# Mutating a nanobody against a Campylobacteraceae transposase domain protein

The starting design was a 113-residue nanobody (VHH) directed at a Transposase IS111A/IS1328/IS1533 N-terminal domain-containing protein from Campylobacteraceae, possibly a single domain of it. All structures and outcomes here were computed rather than measured, and real binding may differ.

Target sequence: MDEILLKNSIILKKSQSVNLNELFKTRSYSCMLGVDLSSKNVIVFYRDAKSRFISKDALRLEEMSKVVIKQSGRVVKEKLFFYNSEICSKALNLLKQSGWKCFFVM

Starting nanobody: QVQLQESGGGLVQPGGSLRLSCAASGTTFDNAHLGWYRQAPGKERELVASIFTFGFSDYAESVEGRFTISRDNVKNTLYLQMNSLKPEDTAMYYCRDIVNGSWGQGTQVTVSS

Here is the predicted structure of the unmutated complex.
């Protein structure tokens, strides 16, 4: 996670990993809560999966983020999504309309 | 202030079936992410199945194909259909409103000959 953030010029003053396995049955996602240099709360998801990201995945990601944000008690201002697969254009549009900033990583 | 109450547990033989129910009071399940957890003696509590507001469901590998989670938003009830039960499914089963962190009191499921 930290290496991917640095490669995309994202700096968090404070961060903590979120254990998704207690809340969801997923092995493809990593999640972090943090605070950026402007003191905004940020949630970060990284999907490490080879399968194409489709609209169902976008709905799943959005719901997972809502659960994590609610449990954190934070007012999250930025939602960042990192992925390393092909992505369906409908899925990408759904994420952007929900306020996600999306980053393809190698 | 949601209260969750499980029912439908009991003693069954291997290969049998049970249907667990979880009724909510004090609020509705709408827009909730819901799940069933279980805890066997000497084991950590584990997520068995969960259901998303849009109807997509996740299952633990150990129960996939045998268990089915479902919800009835009109009756404000979450279900777990458990088929082809095995002795290793013996546990206390808990309903959870995962979004709000609320837990039910649990219902015992025992699979024994």

Residues are numbered sequentially along each chain, without an antibody numbering scheme. The nanobody sat against a largely helical site. In CDR2, Phe52, Phe54 and Phe56 covered parts of the target stretch from Lys56 to Met64, with Phe52 also reaching target Phe24. Binder Asp58 formed a salt bridge with target Arg60, while binder Thr53 and His33 hydrogen-bonded to target Glu63.

Framework residues Tyr37 and Leu47 met the target at Glu22, Phe24 and Lys25. From CDR3, Ile98 lay against target Leu23 and Val99 against target Lys70. Each round mutated the best design so far, the incumbent, and was compared with it.

## Round 1: binder position 58

For the aspartate 58 to serine variant, the predicted strength of binding shrank sharply. Asp58 had rested against target Lys25 and paired with target Arg60, whereas the variant could not be placed reliably. Serine is shorter and uncharged, so the loss suggested that this basic patch needed an acidic partner.

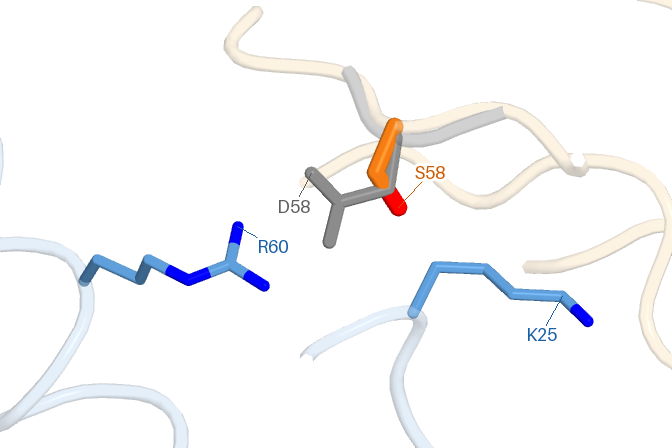
Aspartate 58 to serine, overlaid on the earlier pose near target Lys25 and Arg60, with the old side chain gray, the new one orange and target residues blue. The close-ups each come from a single predicted structure, whose polar contacts are dashed; some don't hold up in repeat predictions, and the text doesn't count them.

## Round 2: binder position 99

Carrying valine 99 to tyrosine, the nanobody was predicted to be a much stronger binder than the incumbent. Valine had reached only target Lys70, but tyrosine spread across Lys66, Val67 and Lys70. Its broad ring probably suited the nonpolar surface formed by the target's valine and the hydrocarbon stems of the lysines. This variant became the incumbent.

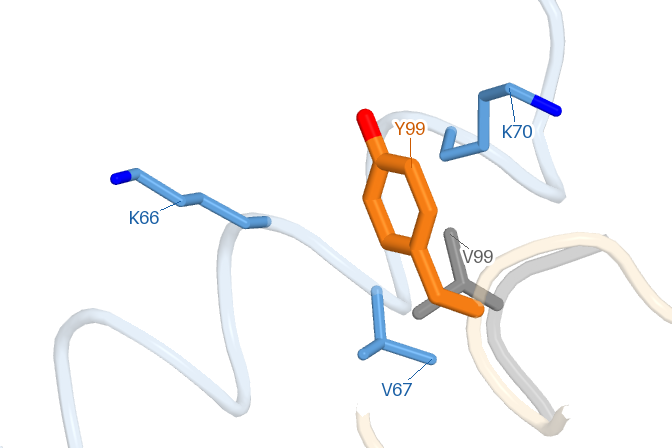
Valine 99 to tyrosine beside target Lys66, Val67 and Lys70.

## Round 3: binder position 98

Predicted affinity following isoleucine 98 to leucine decreased relative to the incumbent. Both residues lay against target Leu23 and made a backbone hydrogen bond to target Gln71, so the contacts did not explain the drop. Isoleucine branches nearer the backbone and may simply have fitted better.

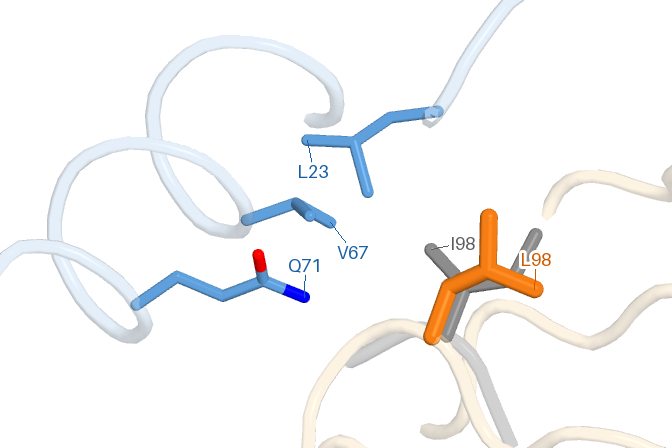
Isoleucine 98 to leucine near target Leu23, Val67 and Gln71.

## Round 4: binder position 33

Histidine 33 to arginine was, in the model, a strongly affinity-reducing change. The CDR1 histidine had nestled against target Phe24 and Val67 while hydrogen-bonding to Glu63; with arginine, no dependable complex emerged. Although arginine can pair with glutamate, a long, charged chain was probably a poor substitute for a ring on this partly hydrophobic surface.

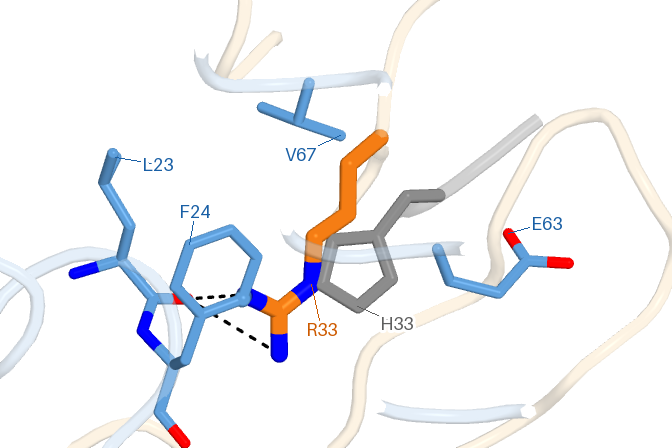
Histidine 33 to arginine among target Leu23, Phe24, Glu63 and Val67.

## Round 5: binder position 52

For the phenylalanine 52 to serine variant, computed binding strength fell steeply. The ring had contacted target Phe24, Arg60, Glu63 and Met64, while serine offered only a hydrogen bond to Glu63. Neighbours suffered too: binder His33 lost its hydrogen bond to Glu63, Thr53 its packing there, and Phe54 its contact with Arg60. The large hydrophobic ring appeared to support the surrounding interface.

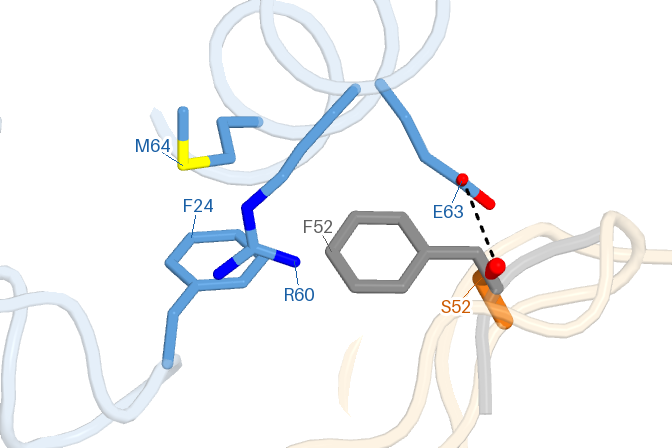
Phenylalanine 52 to serine with target Phe24, Arg60, Glu63 and Met64.

## Round 6: binder positions 53, 54 and 100

Carrying threonine 53 to valine, phenylalanine 54 to threonine and asparagine 100 to threonine, the nanobody was expected to bind far more weakly than the incumbent. Val53 kept the backbone hydrogen bond and packing with target Glu63 but, lacking a hydroxyl, lost the side-chain bond. Thr54 gave up target Leu59 and Arg60 and only grazed Glu63, while position 100 lost its faint contact with target Lys70. The CDR2 losses were plausible causes, though no mutation could be singled out.

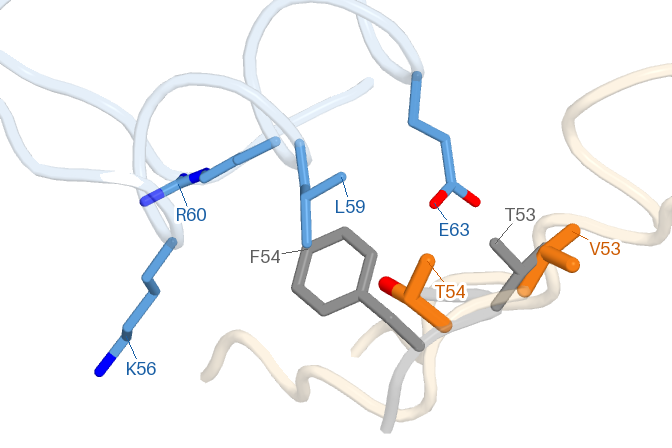
Threonine 53 to valine and phenylalanine 54 to threonine near target Lys56, Leu59, Arg60 and Glu63.

## Round 7: binder position 54

Following phenylalanine 54 to methionine, predicted affinity stayed near the incumbent's level. Phenylalanine had leaned on target Leu59 and Arg60, whereas methionine only brushed Leu59 and Glu63. The lighter contact carried no evident cost, suggesting that another sizeable nonpolar side chain could serve here. The incumbent kept Phe54.

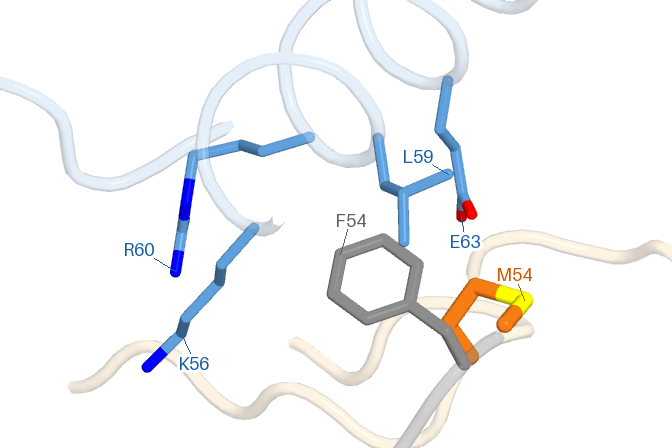
Phenylalanine 54 to methionine beside target Lys56, Leu59, Arg60 and Glu63.

## Round 8: binder positions 53, 54 and 98

Together, threonine 53 to histidine, phenylalanine 54 to tyrosine and isoleucine 98 to asparagine made a severely affinity-reducing change in the prediction. The original residues had engaged target Glu63, Leu59 and Arg60, and Leu23 and Gln71, respectively. The variant's placement was too uncertain to read contacts from. Crowding at Glu63 or added polarity beside Leu23 might have contributed, but the effects could not be separated.

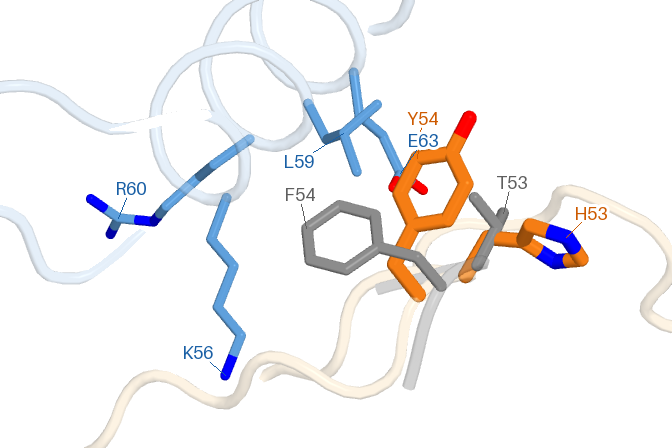
Threonine 53 to histidine and phenylalanine 54 to tyrosine near target Lys56, Leu59, Arg60 and Glu63.

## Round 9: binder position 99

For the tyrosine 99 to histidine variant, the modelled strength of binding dropped greatly. Tyrosine had covered target Lys66, Val67 and Lys70, and histidine yielded no trustworthy arrangement of the chains. A ring alone was evidently insufficient, perhaps because histidine is smaller and more polar.

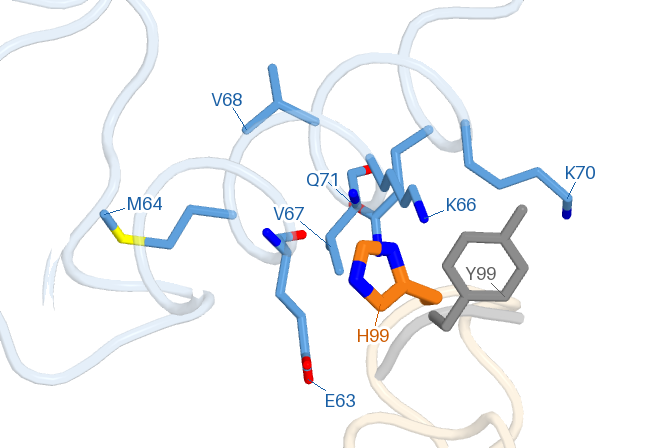
Tyrosine 99 to histidine, overlaid on the earlier pose near target residues including Lys66, Val67 and Lys70.

## Round 10: binder position 96

Carrying arginine 96 to serine, the nanobody was predicted to be a far weaker binder than the incumbent. This CDR3 arginine had only skimmed target Glu22, Leu23 and Gln71, yet without it the model found no convincing binding position. Such light contacts hardly explained the loss. Arg96 may have shaped the loop or complemented the charge of Glu22.

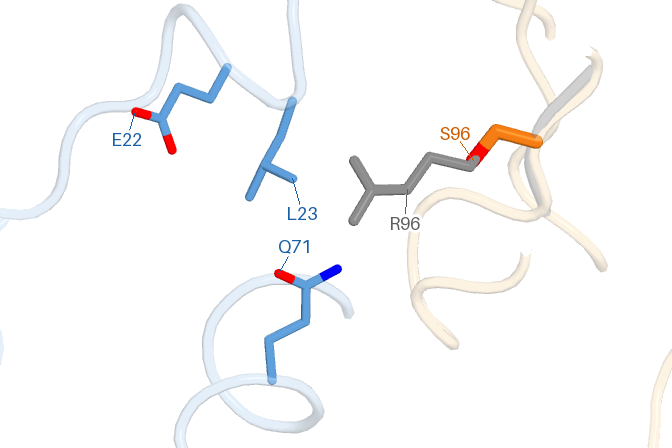
Arginine 96 to serine, overlaid on the earlier pose near target Glu22, Leu23 and Gln71.

## Round 11: binder position 98

Against the incumbent, computed affinity decreased following isoleucine 98 to threonine. The backbone hydrogen bond to target Gln71 survived, but the packing against target Leu23 disappeared. Threonine branches like isoleucine yet is smaller and polar. Taken with the leucine result, this suggested that both shape and hydrophobic bulk mattered.

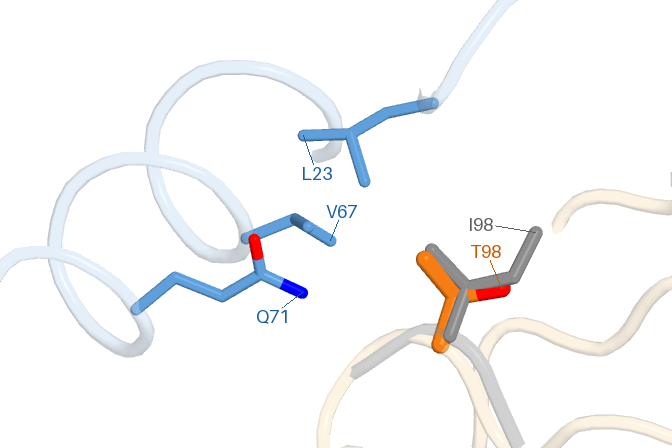
Isoleucine 98 to threonine near target Leu23, Val67 and Gln71.

## Round 12: binder position 56

Phenylalanine 56 to aspartate was predicted to be an affinity-enhancing change. In the incumbent, the ring had lain against target Lys56 and Arg60. Aspartate stayed in contact with that lysine and formed salt bridges to both, probably matching their positive charge better. The gain came even though binder Phe52 lost contact with target Phe24, and binder Asp58 with target Lys25. The variant, now bearing Asp56 and Tyr99, became the incumbent.

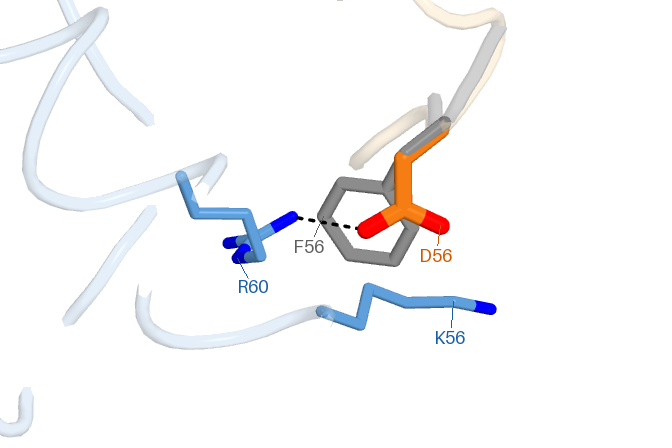
Phenylalanine 56 to aspartate facing target Lys56 and Arg60.

## Round 13: binder positions 51, 53 and 56

For the variant combining isoleucine 51 to valine, threonine 53 to proline and aspartate 56 to serine, expected binding strength shrank drastically. Ile51 had been marginally in touch with target Glu63, Thr53 had hydrogen-bonded to it, and Asp56 had paired with target Lys56 and Arg60. No reliable complex was obtained. Proline lacks both a hydroxyl and a backbone NH, and serine lacks charge, so either could have hurt; the individual shares remained unknown.

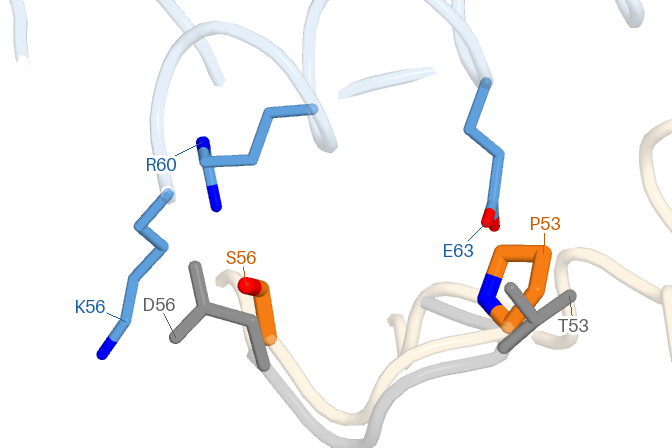
Threonine 53 to proline and aspartate 56 to serine, overlaid on the earlier pose near target Lys56, Arg60 and Glu63.

## Round 14: binder position 96

Carrying arginine 96 to tyrosine, the nanobody was modelled as a weaker binder than the incumbent. Of arginine's glancing contacts with target Glu22, Leu23 and Gln71, only the last remained. Binder Leu47 lost its backbone hydrogen bond to target Lys25, although binder Asp58 regained contact with Lys25 and binder Glu61 gained a salt bridge to target Arg27. With serine and tyrosine both falling short, arginine's charge or flexible reach seemed to matter.

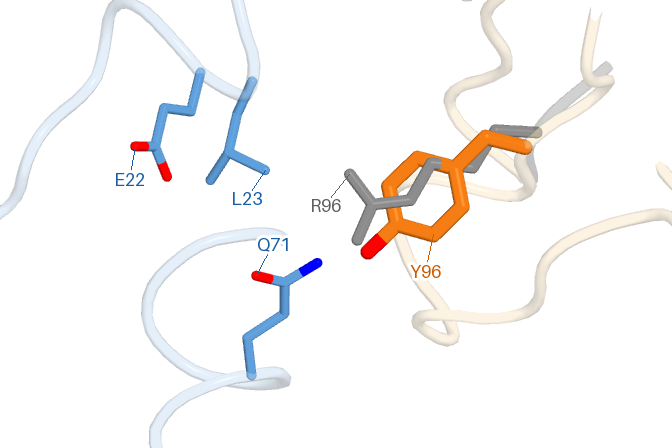
Arginine 96 to tyrosine near target Glu22, Leu23 and Gln71.

## Round 15: binder position 99

Predicted affinity following tyrosine 99 to arginine fell below the incumbent's. Arginine lay along the same target residues, Lys66, Val67 and Lys70, so the contacts alone did not account for the decline. It had the necessary reach, but a positive charge among lysines was probably less suitable than a broad, neutral ring.

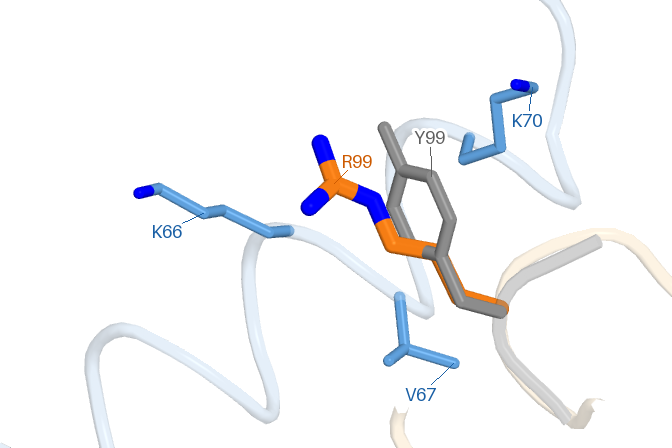
Tyrosine 99 to arginine beside target Lys66, Val67 and Lys70.

## Round 16: binder position 30

Aspartate 30 to serine was an affinity-neutral change in the prediction. Neither residue at this CDR1 position made lasting contact with the target, which probably explained why removing the charge mattered so little. The incumbent was retained.

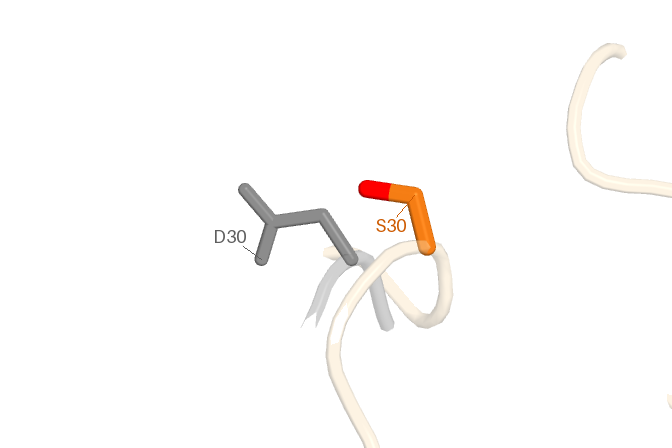
Aspartate 30 to serine, with no target residue close enough to be drawn.

## Round 17: binder positions 30, 32 and 33

For the variant combining aspartate 30 to serine, alanine 32 to histidine and histidine 33 to tyrosine, the predicted strength of binding grew. Tyr33 preserved histidine's packing against target Phe24, Glu63 and Val67, but exchanged the hydrogen bond to Glu63 for one to the backbone of target Leu23. His32 lightly met Glu63, where alanine had made no sustained contact, and Ser30 stayed clear of the target. Binder Asp58 also recovered its contact with target Lys25.

Since Ser30 alone had been neutral, the gain probably came from position 32, position 33 or both. All three mutations passed into the new incumbent.

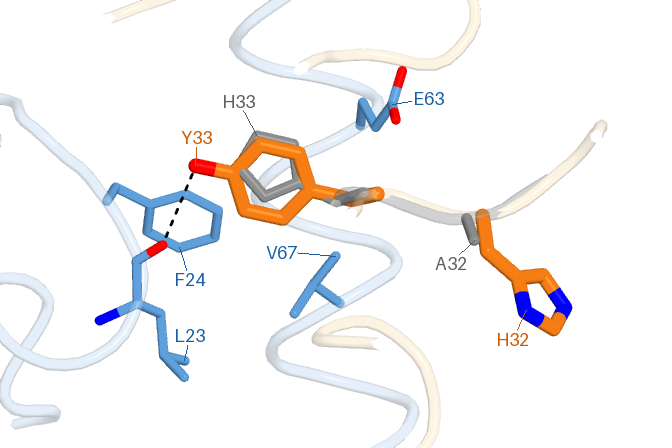
Alanine 32 to histidine and histidine 33 to tyrosine near target Leu23, Phe24, Glu63 and Val67.

## Round 18: binder position 52

Carrying phenylalanine 52 to histidine, the nanobody was expected to be a much weaker binder than the incumbent. Phenylalanine had sat against target Arg60, Glu63 and Met64, while the histidine variant could not be positioned with any certainty. As with serine, a smaller, more polar residue seemed unable to replace the hydrophobic ring.

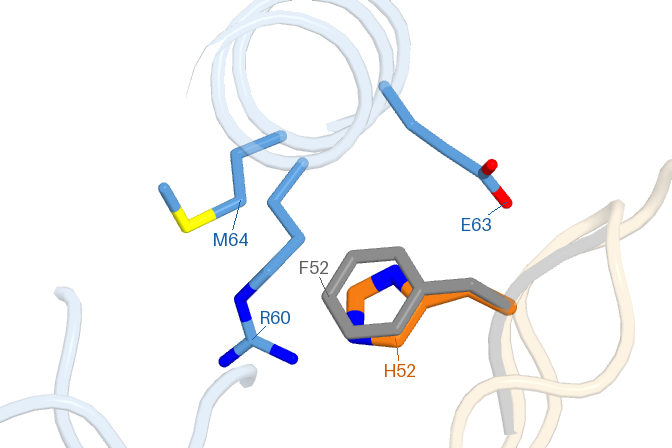
Phenylalanine 52 to histidine, overlaid on the earlier pose near target Arg60, Glu63 and Met64.

## Round 19: binder position 54

Following phenylalanine 54 to glycine, modelled affinity decreased relative to the incumbent. The contacts with target Leu59 and Arg60 vanished, and nothing replaced them. Since methionine had been tolerated, the position probably needed some nonpolar bulk, though glycine may also have loosened the loop.

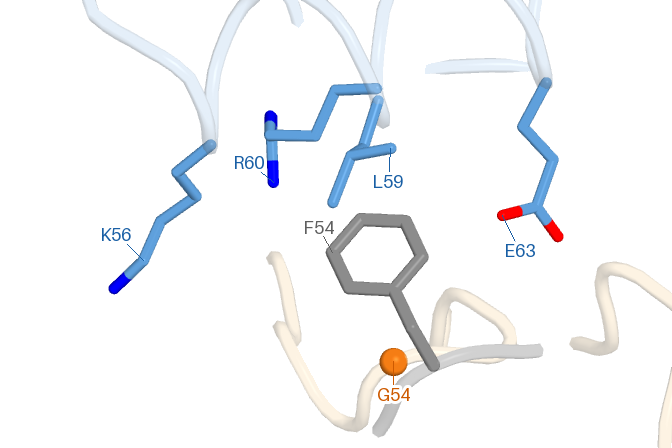
Phenylalanine 54 to glycine near target Lys56, Leu59, Arg60 and Glu63.

## The final design

The best design was the round 17 incumbent, predicted to bind far better than the start and modelled with a confident interface. It carried aspartate 30 to serine, alanine 32 to histidine, histidine 33 to tyrosine, phenylalanine 56 to aspartate and valine 99 to tyrosine.

Final sequence: QVQLQESGGGLVQPGGSLRLSCAASGTTFSNHYLGWYRQAPGKERELVASIFTFGDSDYAESVEGRFTISRDNVKNTLYLQMNSLKPEDTAMYYCRDIYNGSWGQGTQVTVSS

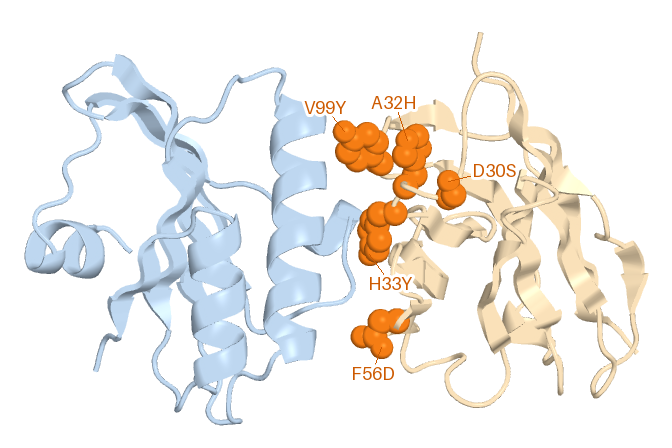
The whole final complex, with the target pale blue, the binder pale orange and side chains that differ from the start as orange spheres.

## What the predictions favored for this target

In CDR2, the predictions favored acidic residues at binder positions 56 and 58, facing target Lys56 and Arg60, and phenylalanine at 52 against target Arg60, Glu63 and Met64. Position 54 accepted phenylalanine or methionine beside target Leu59. Thr53 hydrogen-bonded to target Glu63, and every variant replacing it fared badly, though always alongside other mutations.

In CDR3, they favored tyrosine at 99 over target Val67 and Lys70, isoleucine at 98 against target Leu23, and arginine at 96 despite its sparse contacts. In CDR1, Tyr33 against target Phe24 and Val67 was favored in combination with His32, while position 30 appeared permissive. Framework Tyr37 and Leu47 bonded to the target at Glu22 and Lys25 but were never varied.

The predictions argued against serine at 58, small or polar residues at 52, glycine at 54, arginine at 33, histidine or arginine at 99, and even conservative replacement of Ile98. Overall, they favored negative charge opposite the target's Lys56 and Arg60, with large, well-fitted, uncharged side chains over its nonpolar surfaces.